# Side-chain changes in a minibinder against a Variovorax NIPSNAP protein

The target was a NIPSNAP protein from Variovorax, possibly a single domain of it. Its site was mostly helical, with small and hydrophobic side chains alongside a few polar and charged ones.

Target sequence: MSSKHLFIEQWTPRPAWIARTPAERRAFADAVLGAIEAMKAGGIRTLGWGAADRGVDHADPAAAFWAVWEMDSAEAVAGFRQGVEASGWYTLFEQHNTTGVAQTPAQVLELLAGLPS

Starting 78-residue minibinder: MSPEERQRKVEEFKRELERKAEEFIAEGRTKAEARVFAMKQWGEVFKFLGELKASKAETKEVFKEYTRLMKRVSAAAR

The predicted pose of the binder on its target:
């Protein structure tokens, strides 16, 4: 039985993205939408995407956009990581990733309480 | 499905991916178009692996080939 993972992406467009024409950007966006749909069969689902609200307290000034994903297994996460790298995504966007096995708040709080002094 | 049958399906997928990559290269496409192509193939890989209910080893094998082929596609693009 595989454990679910969450994957959090935060990114800002690089100059390489900005240099693309609107038509080129739209073509890439359409390909991403198709990949999102196809990834469902691989146990990968988007939970949400958005433009960052930079007015929130303690906002990360480097993150312009965000996405949250759910993956059914570590294998799905590994494949996602390999595919994003190979697609050229990181040449177009400066991105920071956070991922891990989905835990309950109680589990995470217990880990925090137990950190060595 | 037998181990031999599973491996046959994996090899068929890899051959088809290579065929598409070689066709794309022969068309003399740009690097921007290569990124679009790579993204489309990435979706197809996930679809295949999901339908196969691929093991960890099968997943690594297919993504290794995907990565090899998309590097060739990118290097050949203008």
């Amino acid at each position: 039985m595989s454990s679910k993972h969450l994957f959090i992406e935060q990114w800002t467009p690089r100059p390489a993205w900005i240099a693309r024409t609107p038509a080129e950007r739209r073509a890439f966006a359409d390909a991403v939408l198709g990949a999102i749909e196809a990834m469902k069969a691989g146990g990968i689902r988007t939970l949400g995407w958005g433009a960052a609200d930079r007015g929130v307290d303690h906002a990360d000034p480097a993150a312009a956009f965000w996405a949250v994903w759910e993956m059914d297994s570590a294998e799905a996460v590994a494949g996602f990581r390999q595919g994003v790298e190979a697609s050229g995504w990181y040449t177009l966007f400066e991105q920071h990733n956070t991922t891990g096995v989905a835990q309950t708040p109680a589990q995470v709080l217990e880990l925090l309480a137990g950190l060595p002094s | 499905m037998s181990p031999e049958e599973r491996q046959r399906k994996v090899e068929e997928f890899k051959r088809e991916l290579e065929r598409k990559a070689e066709e794309f290269i022969a068309e003399g496409r740009t690097k921007a178009e290569a990124r679009v192509f790579a993204m489309k193939q990435w979706g197809e890989v996930f679809k295949f692996l999901g339908e196969l209910k691929a093991s960890k080893a099968e997943t690594k094998e297919v993504f290794k080939e995907y990565t090899r082929l998309m590097k060739r596609v990118s290097a050949a693009a203008r």

All structures and binding outcomes were computed, and none was tested by experiment. Each design was made from the current lead, meaning the best design up to that point, and compared with it. The starting binder met the target through its second and third helices.

## 1. F63W+Y66E

Under F63W+Y66E, predicted affinity fell sharply. On the binder's third helix, F63 had rested against target G79 and Q82, and Y66 against target A86. The variant could not be placed reliably. Extra bulk at 63 or a charge beside the target alanine may have been responsible, but the two were not separated. Neither change was kept.

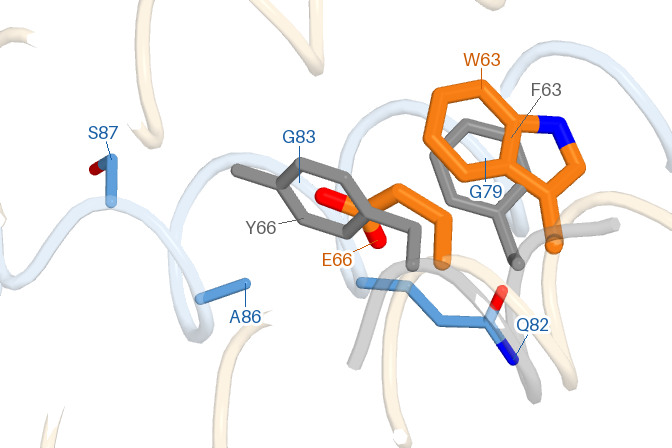
F63W+Y66E near target G79, Q82 and A86, with old side chains in gray, new ones in orange and target residues in blue. Dashes in these pictures mark polar contacts in a single prediction; the text follows the consensus of the predictions, so the two can differ.

## 2. A38R

Variant A38R, modelled against the target, showed a loss in affinity. Binder A38, on the second helix, had only grazed target A86 and S87, and the arginine version had no dependable binding geometry. It may have concentrated too much positive charge near binder R35 and target R20. The starting binder remained the current lead.

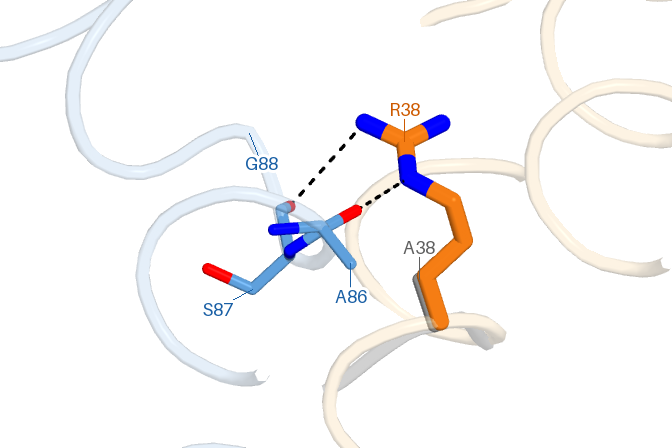
A38R beside target A86, S87 and G88.

## 3. R35D

Once R35D was introduced, binding was expected to increase greatly over the current lead. Binder R35, on the second helix, had touched target F28 and L92 but sat near the like-charged target R20. Aspartate formed a salt bridge with R20 and still touched F28. Binder A32 also came against target R20 and E24, while binder F46 left target G79 and F80. Turning repulsion into attraction was the likely source of the gain. This design became the current lead.

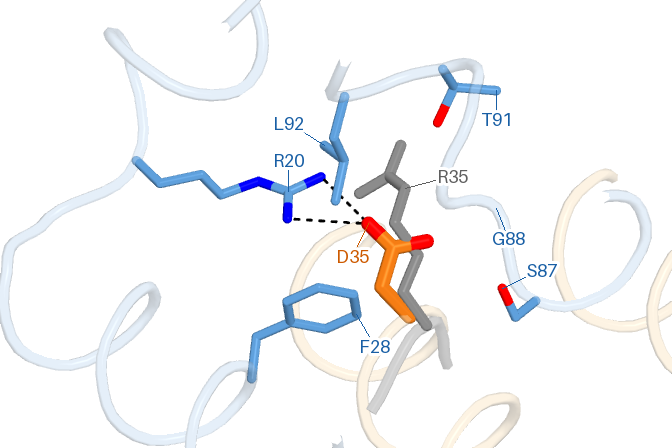
R35D with target R20, F28 and L92.

## 4. A32T+V36L

With A32T+V36L included, the binder was predicted to fall far short of the current lead. On the second helix, threonine preserved the contacts of A32 with target R20 and E24. Leucine at 36 still met target A27 but lost F28, and binder M39 lost target A35. The larger side chains may have disturbed a close fit, although neither could be blamed individually. Both were dropped.

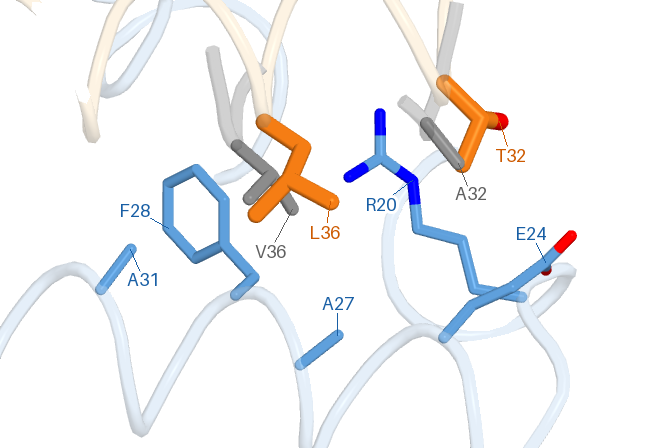
A32T+V36L against target R20, E24, A27 and F28.

## 5. D35P

Under D35P, computed affinity moved downward. Proline touched target F28 and L92, and the backbone of binder K31 gained a hydrogen bond to target R20, but the salt bridge was gone. The new contacts apparently did not make up for the charge pair, and proline may also have strained the helix. D35 was retained.

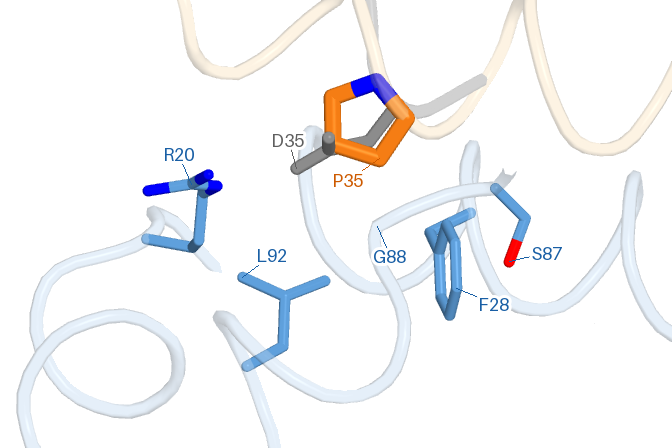
D35P near target R20, F28 and L92.

## 6. F63L

Variant F63L showed essentially no change in predicted affinity. Leucine lay against target G79 and Q82 as phenylalanine had, and binder F46 regained contact with target G79. An aromatic ring therefore seemed unnecessary at binder position 63. The change was not carried forward.

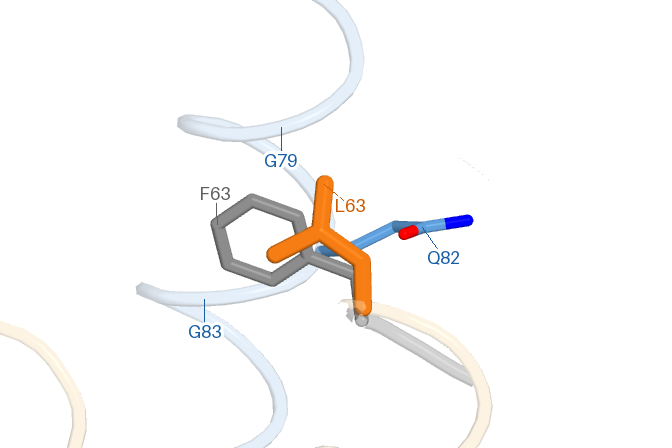
F63L facing target G79, Q82 and G83.

## 7. A38R

Once A38R was made in the binder carrying D35, binding was expected to increase relative to the current lead. Alanine had simply touched target S87, whereas arginine also donated a hydrogen bond to its backbone. Binder D35 reached target L92, and both binder T67 and the backbone of binder F63 formed hydrogen bonds with target Q82.

This sequence differed from design 2 only at position 35. Arginine at 38 was probably easier to accommodate with a negative neighbour one helical turn away than with a positive one. The current lead now carried R35D+A38R.

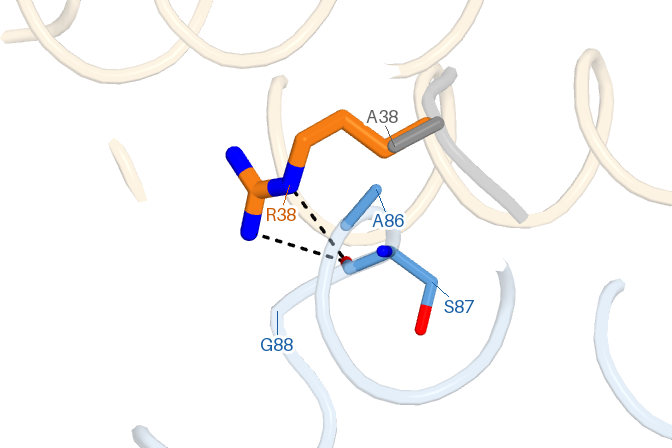
A38R with target A86, S87 and G88.

## 8. M39W

With M39W present, the binder was predicted to underperform the current lead. Binder M39, on the second helix, had nestled among target F28, A31, V32 and A35. Tryptophan kept these neighbours, added target M39, S87 and W89, and formed a hydrogen bond with S87. The contacts did not explain the loss, although a rigid ring may fit here less comfortably than flexible methionine. The change was discarded.

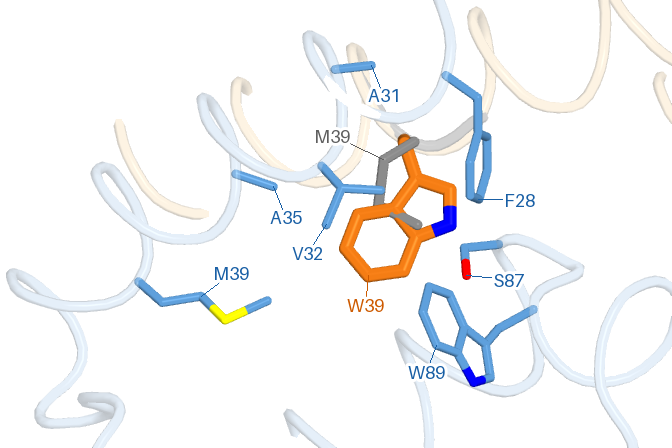
Binder M39W among target F28, V32, M39, S87 and W89.

## 9. R38L

Under R38L, modelled affinity declined. Leucine still touched target S87, which binder W42 now reached as well, but the hydrogen bond to the S87 backbone disappeared. A hydrocarbon side chain cannot donate that bond, and nonpolar contact seemed an inadequate substitute. R38 stayed.

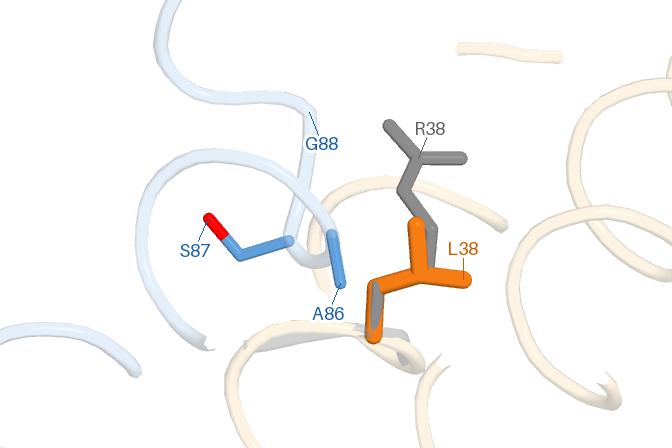
R38L next to target A86, S87 and G88.

## 10. D35H+K47W

Variant D35H+K47W, modelled against the target, showed a large loss in affinity. Binder D35 had paired with target R20, and binder K47, further along the second helix, had touched target A38. No reliable arrangement of the new complex emerged. Removing the negative charge was a plausible cause, but the bulky tryptophan may also have contributed. Neither change was adopted.

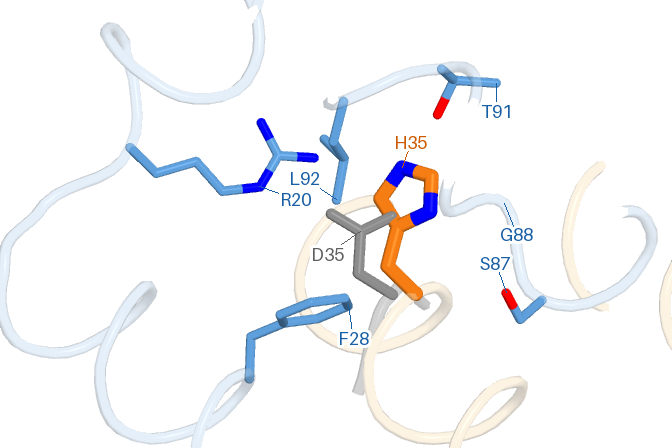
D35H near target R20, F28 and L92.

## 11. D35E+F63D

Once D35E+F63D was introduced, binding was expected to stay about level with the current lead. Glutamate preserved the salt bridge to target R20 and the contacts with F28 and L92. Aspartate at binder position 63 lost target G79 but kept the main-chain hydrogen bond to Q82. Unless the two effects cancelled, either acid could serve at 35 and position 63 tolerated a polar residue. The current lead was unchanged.

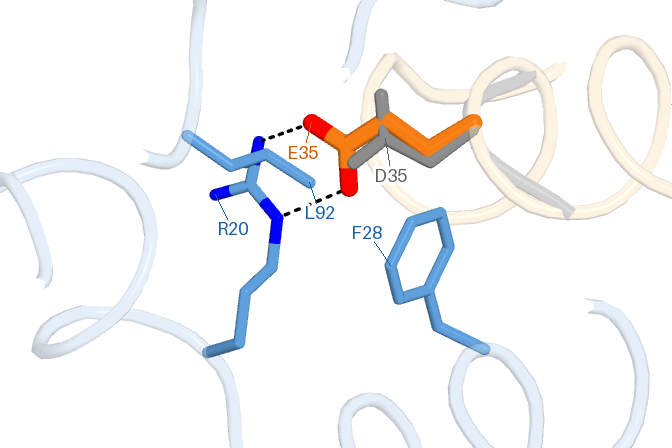
D35E with target R20, F28 and L92.

## 12. F46I

With F46I included, the binder was predicted to track the current lead closely. Binder F46, on the second helix, had lain against target A38, M39 and I44. Isoleucine no longer reached I44 but held the others, suggesting that a smaller hydrophobic side chain was sufficient. The change was not kept.

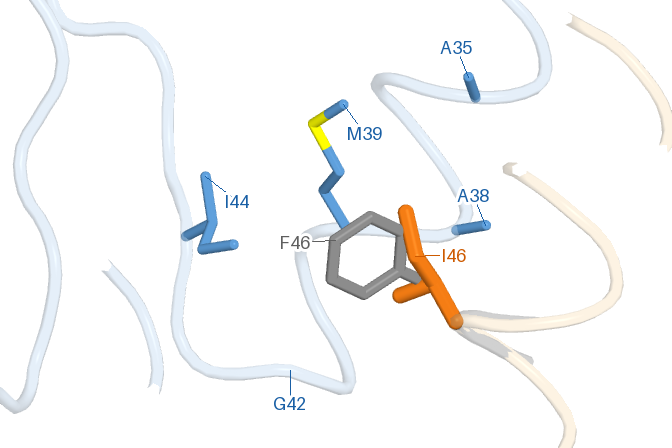
F46I facing target A38, M39 and I44.

## 13. D35N

Under D35N, predicted affinity dropped steeply. Asparagine maintained contact with target F28 and L92, and binder M39 gained target S87, but the salt bridge to target R20 was lost. Because asparagine is nearly the same shape as aspartate but neutral, this comparison pointed strongly to the charge itself. D35 was retained.

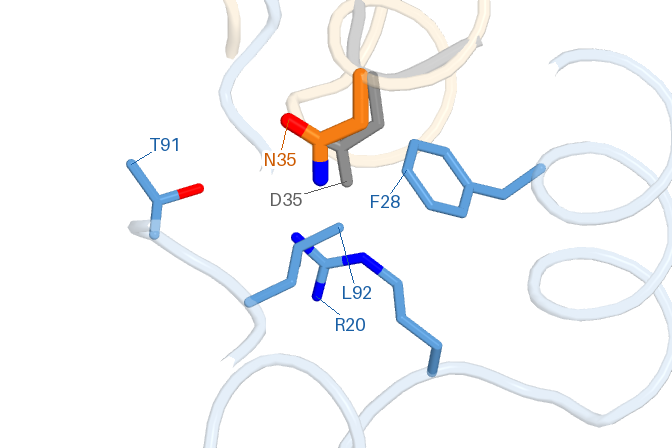
D35N beside target R20, F28 and L92.

## 14. M39A

Variant M39A showed a large loss in computed affinity. Binder methionine had covered the patch formed by target F28, A31, V32 and A35. Alanine touched none of these and lay against target G79 instead, implying that the binder had shifted. The long nonpolar side chain probably helped to hold the second helix in place, and it stayed in the current lead.

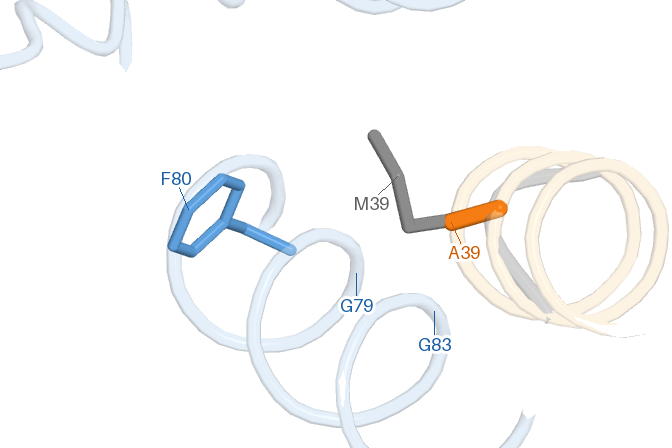
Binder M39A near target G79, F80 and G83, with the old binder laid onto the new pose.

## 15. R38W

Once R38W was made, binding was expected to decrease greatly relative to the current lead. Tryptophan lost the hydrogen bond to target S87 and found no stable partner. Binder D35 lost target L92, binder F46 traded target A38 for G79, and the backbone of binder F63 released target Q82. Binder M70 newly touched target A86. These scattered differences suggested that the large ring unsettled the wider interface. The change was rejected.

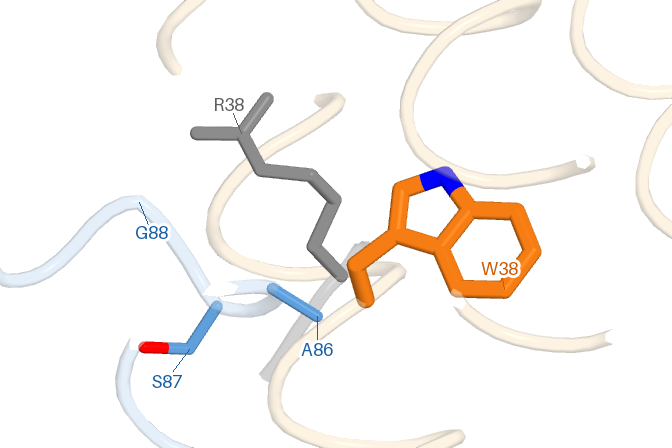
R38W near target A86, S87 and G88.

## 16. R38Y

With R38Y present, the binder was predicted to trail the current lead by a wide margin. Tyrosine touched target S87 and G88 without reproducing the backbone hydrogen bond. Binder W42 gained target S87, binder F46 again traded target A38 for G79, and binder F63 and T67 lost their hydrogen bonds to target Q82. Aromatic bulk thus appeared more disruptive here than leucine. R38 was kept.

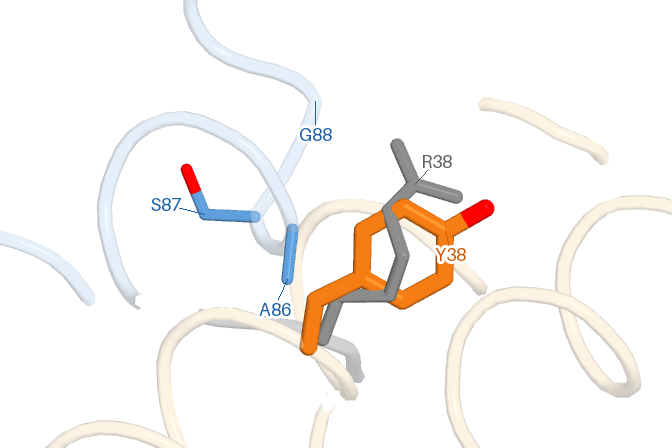
R38Y alongside target A86, S87 and G88.

## 17. F46M+F63Q

Under F46M+F63Q, predicted affinity moved upward. Methionine at binder position 46 held target A38 and M39 but not I44. Glutamine at 63 kept the main-chain hydrogen bond to target Q82 and gave up G79, while binder M39 lost target A35. Since contacts were only lost, they did not explain the gain, and neither change was tested alone. Both entered the current lead.

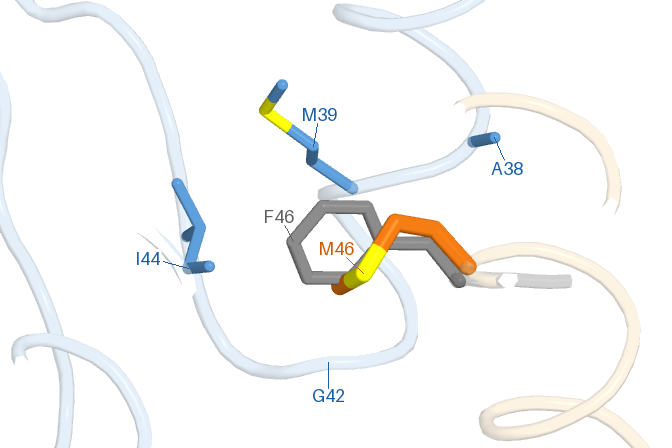
F46M with target A38, M39 and I44.

## 18. G43V

Variant G43V, modelled against the target, showed no appreciable change in affinity. Binder G43, on the second helix, had scarcely reached target A35 and A38. Valine settled against target A35, as did binder M39 and M46, while binder K40 lost target A31. The added contact may have been offset by that loss. The change was not carried forward.

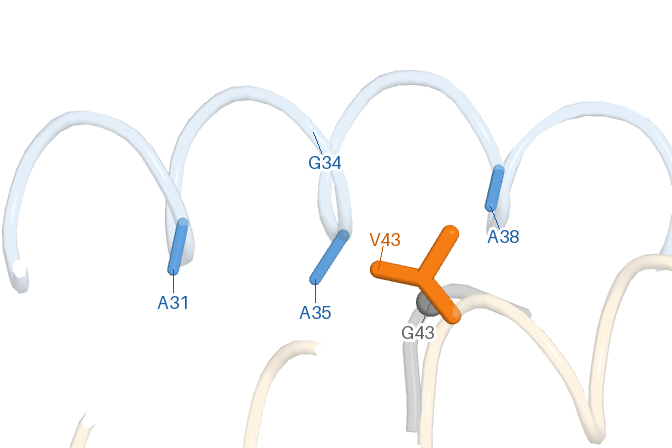
G43V facing target A31, G34, A35 and A38.

## Final design and target preferences

The best design was design 17, which carried R35D+A38R+F46M+F63Q. It was predicted to bind far better than the starting binder, and its interface was modelled with confidence.

Final sequence: MSPEERQRKVEEFKRELERKAEEFIAEGRTKAEADVFRMKQWGEVMKFLGELKASKAETKEVQKEYTRLMKRVSAAAR

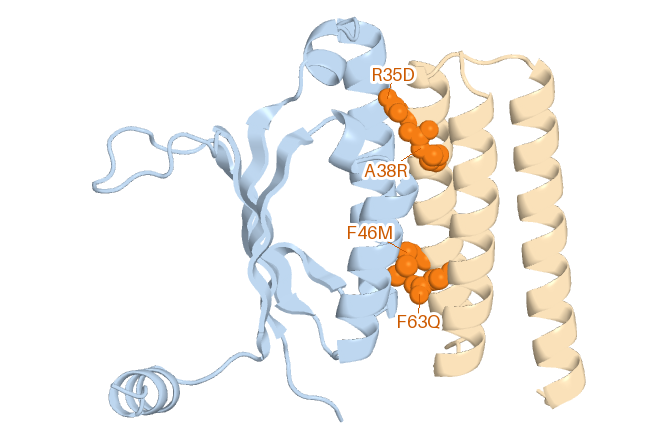
The final complex, with the target in pale blue, the binder in pale orange and side chains that differ from the start as orange spheres.

The predictions favored a second helix with polar anchors beside a hydrophobic centre. Binder position 35 needed a negative charge opposite target R20, supplied by aspartate or apparently glutamate. With aspartate there, position 38 did best as arginine, bonded to the backbone of target S87. Position 39 preferred methionine against target F28, A31 and V32. Binder W42 lay against target M39, F80, G83 and V84, and binder K56 paired with target E75, but neither was varied.

Binder positions 46 and 63 were more permissive. The former accepted several hydrophobic side chains against target A38 and M39, and the latter accepted nonpolar or polar ones near target Q82, with methionine and glutamine the best pair tried.

The predictions argued against neutral or positive residues at binder position 35, leucine and especially aromatics at 38, and either alanine or tryptophan at 39. A32T+V36L, F63W+Y66E and D35H+K47W were strongly disfavored as pairs. Overall, matched charges and well-fitted side chains were better guides to predicted affinity than additional contact alone.